Client: My target is glutamine synthetase and cystathionine beta-lyase binding protein: MPTFIVLSTLTDDGAETLVKNPERIKEVNQELERDFGVRVVAQYAVLGPYDFVNVVEAEDAATVARAMLHLASRGSVKTMTLEAIPVADLIARLK

The starting design is a 63-residue minibinder: SAKEAVVRFFRKLKRAKRERDARAIRALGYMRRAILRRYGGEPSARLLLFIMTNRHQRAMAAL

What does the site look like?

Consultant: Every structure and binding outcome here is a computed prediction, and none is a measurement. The target offers a helix carrying Ala15, Leu18 and Val19, the acidic residues Asp12, Asp13, Glu16 and Asp51, and a loop from Val46 to Tyr50. The binder's first helix lies against the target helix, while its third reaches across to the loop.

Client: Does R55E leave binding intact?

Consultant: No, it is predicted to impair binding. Binder Arg55, in the third helix, forms salt bridges with target Asp12 and Asp51, hydrogen bonds to the backbone of target Leu10 and rests against Ala15. Glutamate yields no reliable pose, plausibly because those aspartates repel it. The starting design remains the incumbent, our best so far.

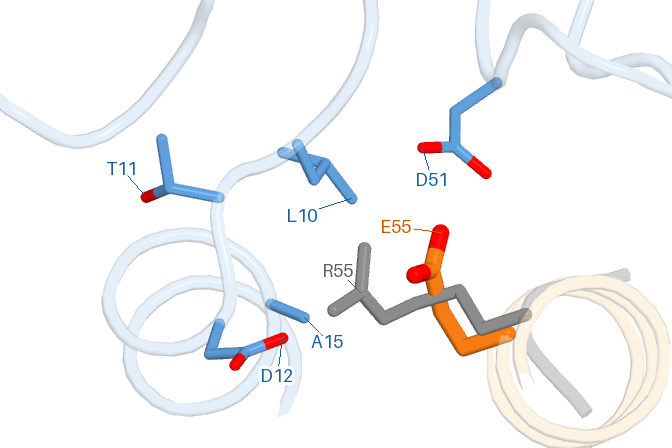
R55E is shown with the old side chain in gray, the new in orange, and target Leu10, Thr11, Asp12, Ala15 and Asp51 in blue. Only one of the repeated predictions is pictured each time, with dashes for its possible hydrogen bonds; the text counts only contacts that most of the models share.

Client: Does the K17Q mutant outperform the incumbent at binding?

Consultant: No, it is predicted to underperform. Binder Lys17, in the first helix, makes a salt bridge with target Asp12. Glutamine is polar but uncharged, so losing that pairing is the likely cause, although the mutant's placement is too uncertain to inspect.

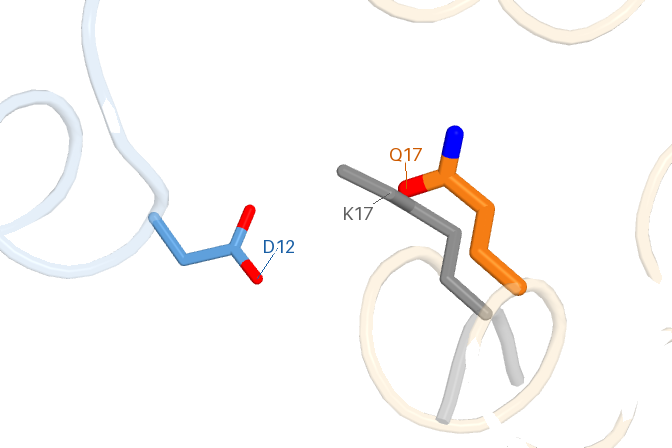
K17Q is shown beside target Asp12.

Client: With R58T, is binding tightened or loosened?

Consultant: Loosened, by the look of the prediction. Binder Arg58, in the third helix, pairs with target Asp51. No dependable complex emerges with threonine, which is neutral and probably too short to span the gap.

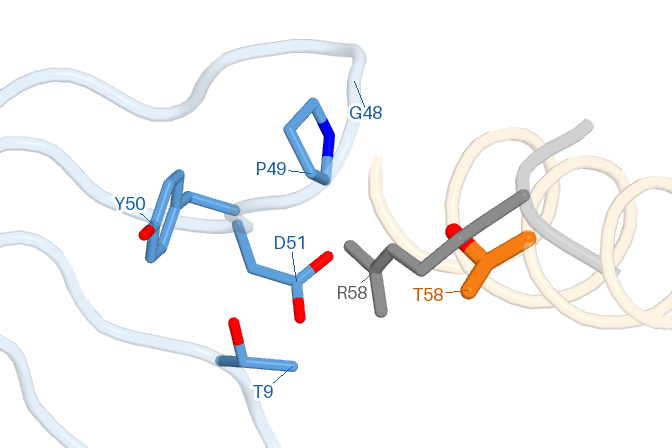
R58T is shown with target Thr9, Pro49 and Asp51.

Client: Evaluate how R55M affects this binder compared with the incumbent.

Consultant: It probably outperforms it, according to the modelling. Methionine gives up arginine's salt bridges and backbone hydrogen bond, and lies against target Asp12 and Ala15. Its neighbours also gain contacts: binder Leu47 with target Phe52, binder Ile51 with target Leu10, and binder Thr53 with target Leu47. I infer that better packing along the third helix more than repays the lost charge pairing. R55M is carried forward.

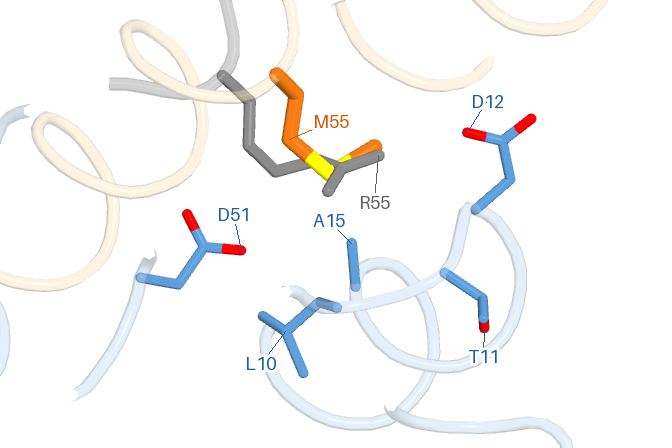
R55M is shown among target Leu10, Asp12, Ala15 and Asp51.

Client: Could you help me understand the effect of N54L on recognition of the target?

Consultant: Predicted recognition suffers badly. Binder Asn54, in the third helix, hydrogen bonds to target Asp51 and to the loop backbone at Val46, Gly48 and Tyr50, and also touches target Leu47. Leucine is similar in size, but its side chain cannot make those bonds, which may be why the mutant finds no convincing placement.

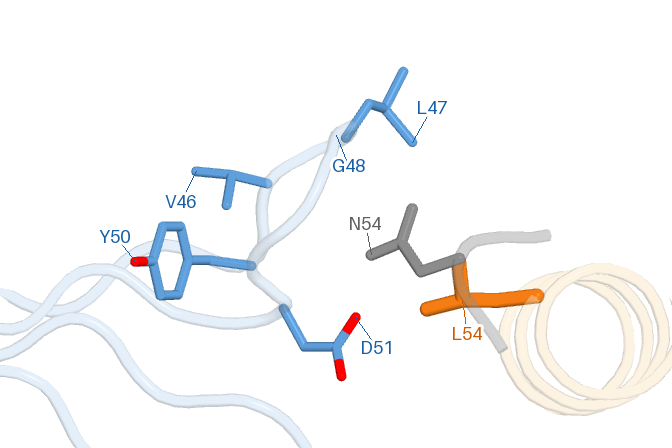
N54L is shown with target Val46, Leu47, Gly48, Tyr50 and Asp51.

Client: Does L47I leave binding intact?

Consultant: Yes, predicted binding is essentially untouched. In the binder's third helix, Leu47 meets target Phe52, whereas isoleucine meets target Ala45. Binder Phe50 loses its own contact with Ala45, and binder Lys14 gains one with target Asp12. It looks like an even trade between similar hydrophobic side chains, and the incumbent keeps leucine.

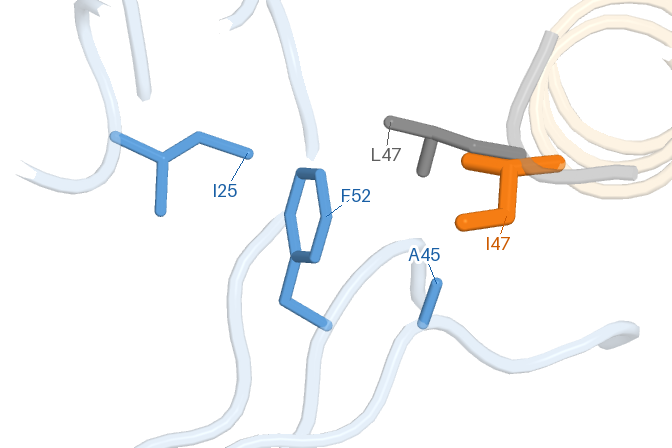
L47I is shown near target Ile25, Ala45 and Phe52.

Client: Does the K17Y mutant bind better than the incumbent?

Consultant: No, it is predicted to underperform by a wide margin. Tyrosine replaces the positive charge facing target Asp12 with a bulky neutral ring, and no trustworthy pose results. As with glutamine, the missing salt bridge is the simplest explanation.

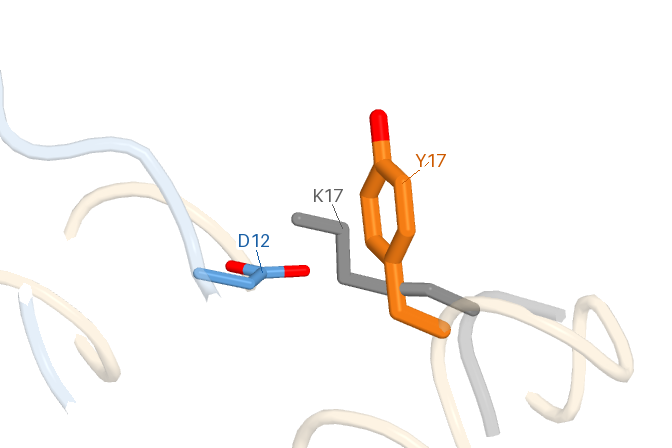
K17Y is shown next to target Asp12.

Client: With F10L, is binding tightened or loosened?

Consultant: Tightened considerably, in the prediction. Binder Phe10, in the first helix, sits against target Ala15 and Val19, and leucine keeps both contacts. The gains come nearby, where binder Val7 and Arg11 settle against target Glu16, and binder Lys14 against target Asp12. A smaller hydrophobic side chain may let the two helices fit together more closely than the rigid ring allows. The incumbent is now F10L/R55M.

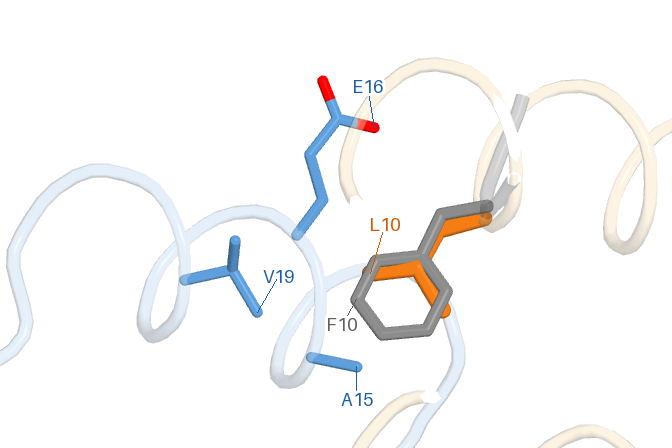
F10L is shown with target Ala15, Glu16 and Val19.

Client: How does L47R compare with the incumbent?

Consultant: It probably falls far short in predicted binding. Binder residue 47 shifts from target Phe52 to Ala45, and binder Phe50 loses contact with Ala45. Isoleucine makes the same shifts harmlessly, so the contacts alone don't explain this. The cost may come from putting a long, charged side chain into a hydrophobic patch.

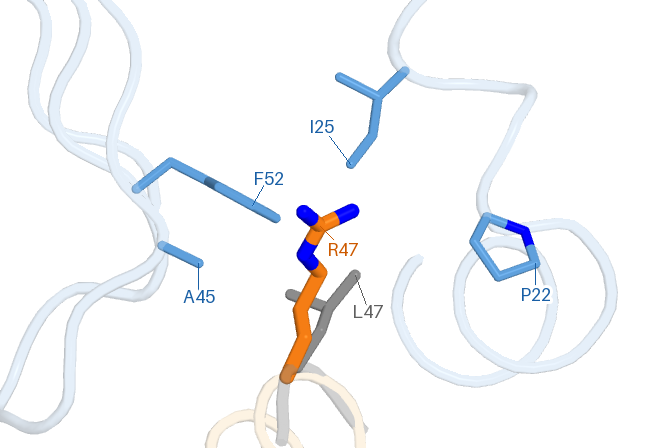
L47R is shown among target Pro22, Ile25, Ala45 and Phe52.

Client: I wonder what V7A does to recognition.

Consultant: Recognition is expected to suffer. In the incumbent's first helix, Val7 lies against target Glu16 and Lys20, whereas alanine only grazes Val19. Binder Arg11 also loses its packing and salt bridge with Glu16, and binder Lys14 pairs with that glutamate instead. Valine's bulk seems to help hold this stretch in position.

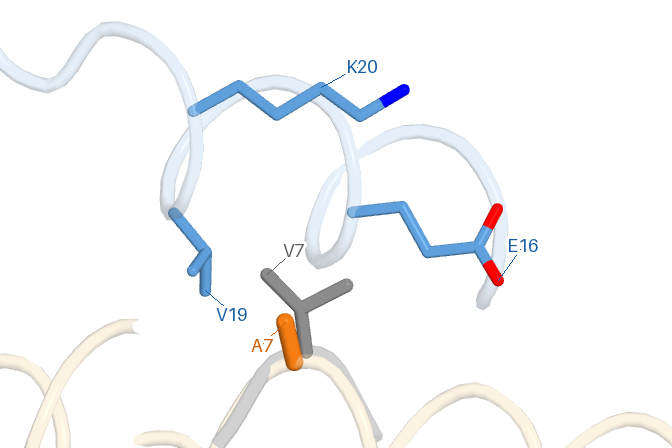
V7A is shown with target Glu16, Val19 and Lys20.

Client: Is binding left intact by R11N?

Consultant: No, the computed binding is impaired. Binder Arg11 lies along target Glu16 and forms a salt bridge with it, though it also sits near the like charge of target Lys20. Asparagine hardly reaches Glu16, and binder Val7 loses contact with it too. Any relief from repulsion apparently fails to cover those losses.

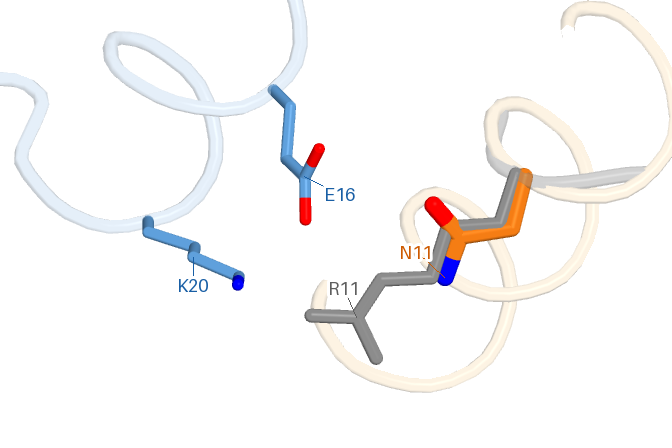
R11N is shown beside target Glu16 and Lys20.

Client: Does the M55E mutant outperform the incumbent?

Consultant: No, its predicted binding is far weaker. Binder Met55 nestles against target Leu10, Asp12 and Ala15. Glutamate keeps the Ala15 contact but brings negative charge close to target Asp12 and Asp51. Packing also lapses between binder Val7 and target Glu16, and between binder Lys17 and target Asp12. Repulsion would account for both this result and R55E.

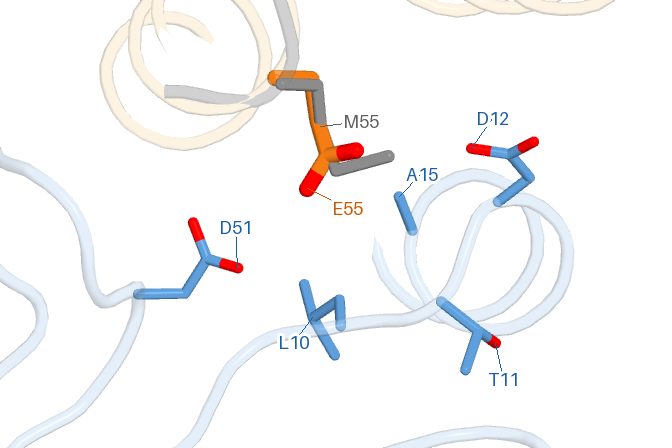
M55E is shown among target Leu10, Asp12, Ala15 and Asp51.

Client: Does K17L tighten or loosen binding?

Consultant: It loosens it greatly, as modelled. Binder Lys17 both rests against target Asp12 and pairs with its charge. Leucine only brushes it, and binder Val7 loses contact with target Glu16. With polar, aromatic and aliphatic replacements all faring worse, lysine's charge and reach appear to be what counts.

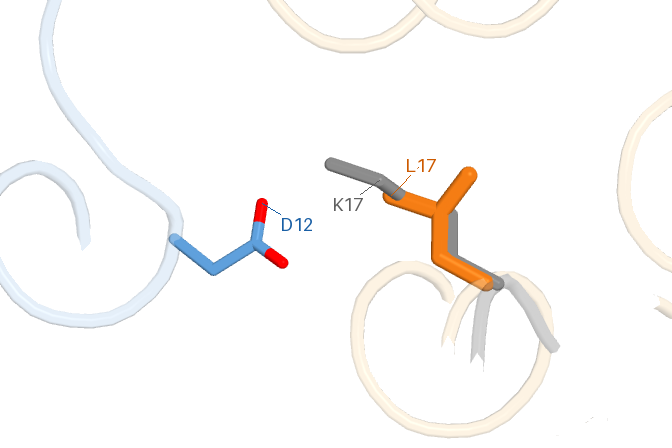
K17L is shown with target Asp12.

Client: Evaluate R58K against the incumbent.

Consultant: It probably underperforms, going by the prediction. Binder Arg58 touches target Thr9, hydrogen bonds to the backbone of Pro49 and forms a salt bridge with Asp51. Lysine keeps the bridge and hydrogen bonds to Thr9, but merely touches Pro49, and binder Met55 loses contact with target Leu10. Charge alone seems insufficient. Arginine's broad guanidinium group may be better at engaging the carboxylate and the backbone together.

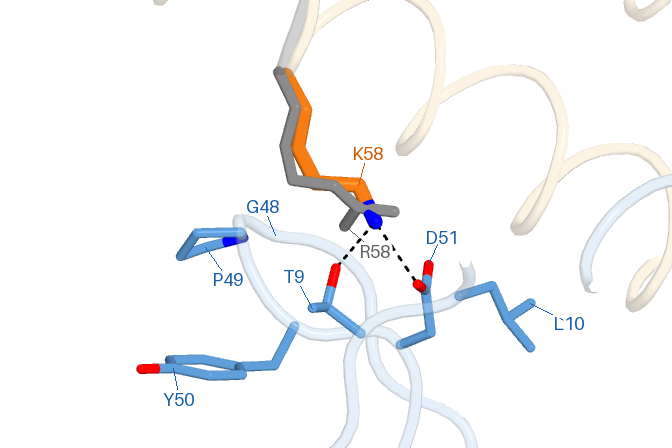
R58K is shown with target Thr9, Leu10, Pro49 and Asp51.

Client: Help me understand how N54M affects recognition.

Consultant: Modelled recognition suffers severely. Methionine lies against target Val46, Leu47 and Asp51, but makes none of asparagine's hydrogen bonds. Binder Leu47, Ile51 and Thr53 lose their respective contacts with target Phe52, Leu10 and Leu47. A new hydrogen bond from binder Arg58 to the backbone of target Leu10 apparently cannot compensate.

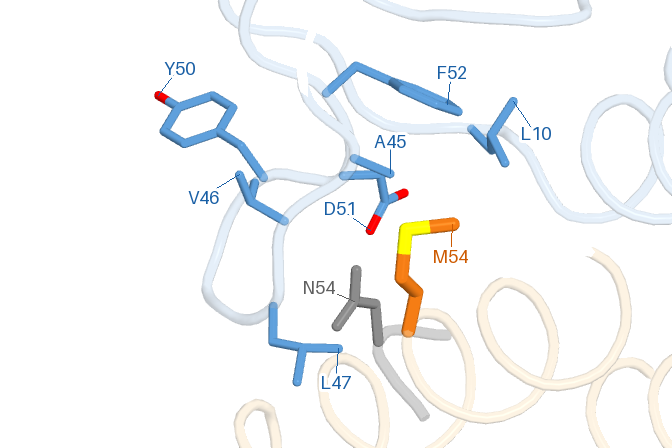
N54M is shown with target Val46, Leu47, Tyr50, Asp51 and Phe52.

Client: Does N54F leave binding intact?

Consultant: No, it is predicted to impair binding heavily. There is no credible pose from which to read new contacts. Like leucine and methionine, phenylalanine lacks the amide that bonds to the target loop and Asp51, and its ring may also crowd the site.

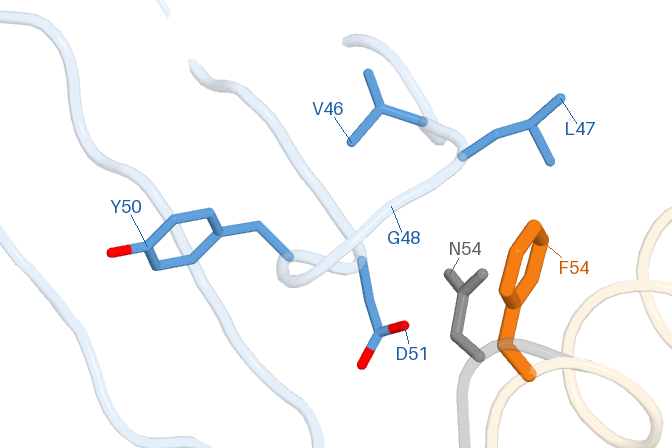
N54F is shown beside target Val46, Leu47, Gly48, Tyr50 and Asp51.

Client: Does the L48S mutant outperform the incumbent at binding?

Consultant: Yes, it is predicted to outperform it. Binder Leu48, in the third helix, touches target Val19, and so does serine. Binder Val7 gains contact with Val19 as binder Leu10 loses it, and binder Lys3 gives up its packing and backbone hydrogen bond with target Lys20. These contacts don't clearly explain the gain, though a smaller side chain might ease the fit around Val19. L48S is carried forward.

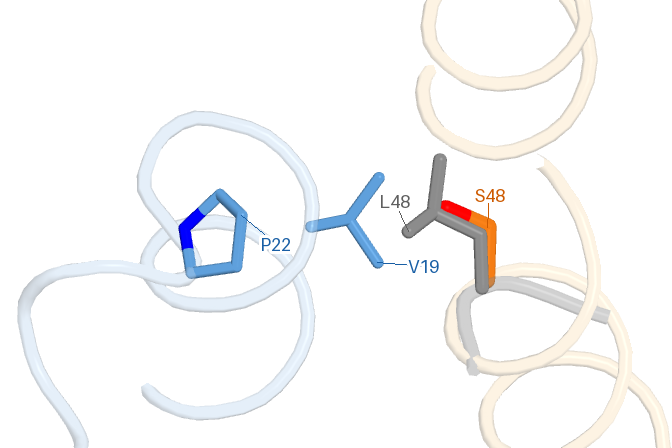
L48S is shown near target Val19 and Pro22.

Client: Which design ranks best overall?

Consultant: F10L/L48S/R55M has a confidently modelled interface and is predicted to bind far better than the start. Its sequence is: SAKEAVVRFLRKLKRAKRERDARAIRALGYMRRAILRRYGGEPSARLSLFIMTNMHQRAMAAL

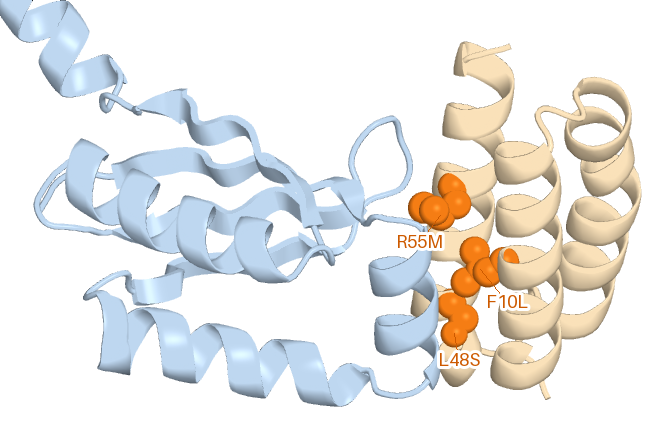
The whole final complex is shown with the target in pale blue, the binder in pale orange and the F10L/L48S/R55M side chains as orange spheres.

Client: So what does this target want from a binder?

Consultant: The predictions favor a precise polar anchor, well-placed positive charges and side chains of modest size for packing. The anchor is binder Asn54, whose amide bonds to the target loop. Binder Arg11, Lys17 and Arg58 supply charges opposite target Glu16, Asp12 and Asp51 respectively, with arginine preferred over lysine at 58. Yet a salt bridge is not always the best option: at binder position 55, methionine does better than arginine.

For the remaining packing, they favor valine over alanine at binder position 7, leucine over phenylalanine at 10, leucine or isoleucine at 47, and serine over leucine at 48. Binder Phe50 and Ile51 cover hydrophobic target surface, and binder Lys14 pairs with target Asp13, although no mutant tests them. On the binder, the predictions argue against an acid at 55, arginine at 47, neutral replacements at 11, 17 or 58, and hydrophobic substitutes for Asn54.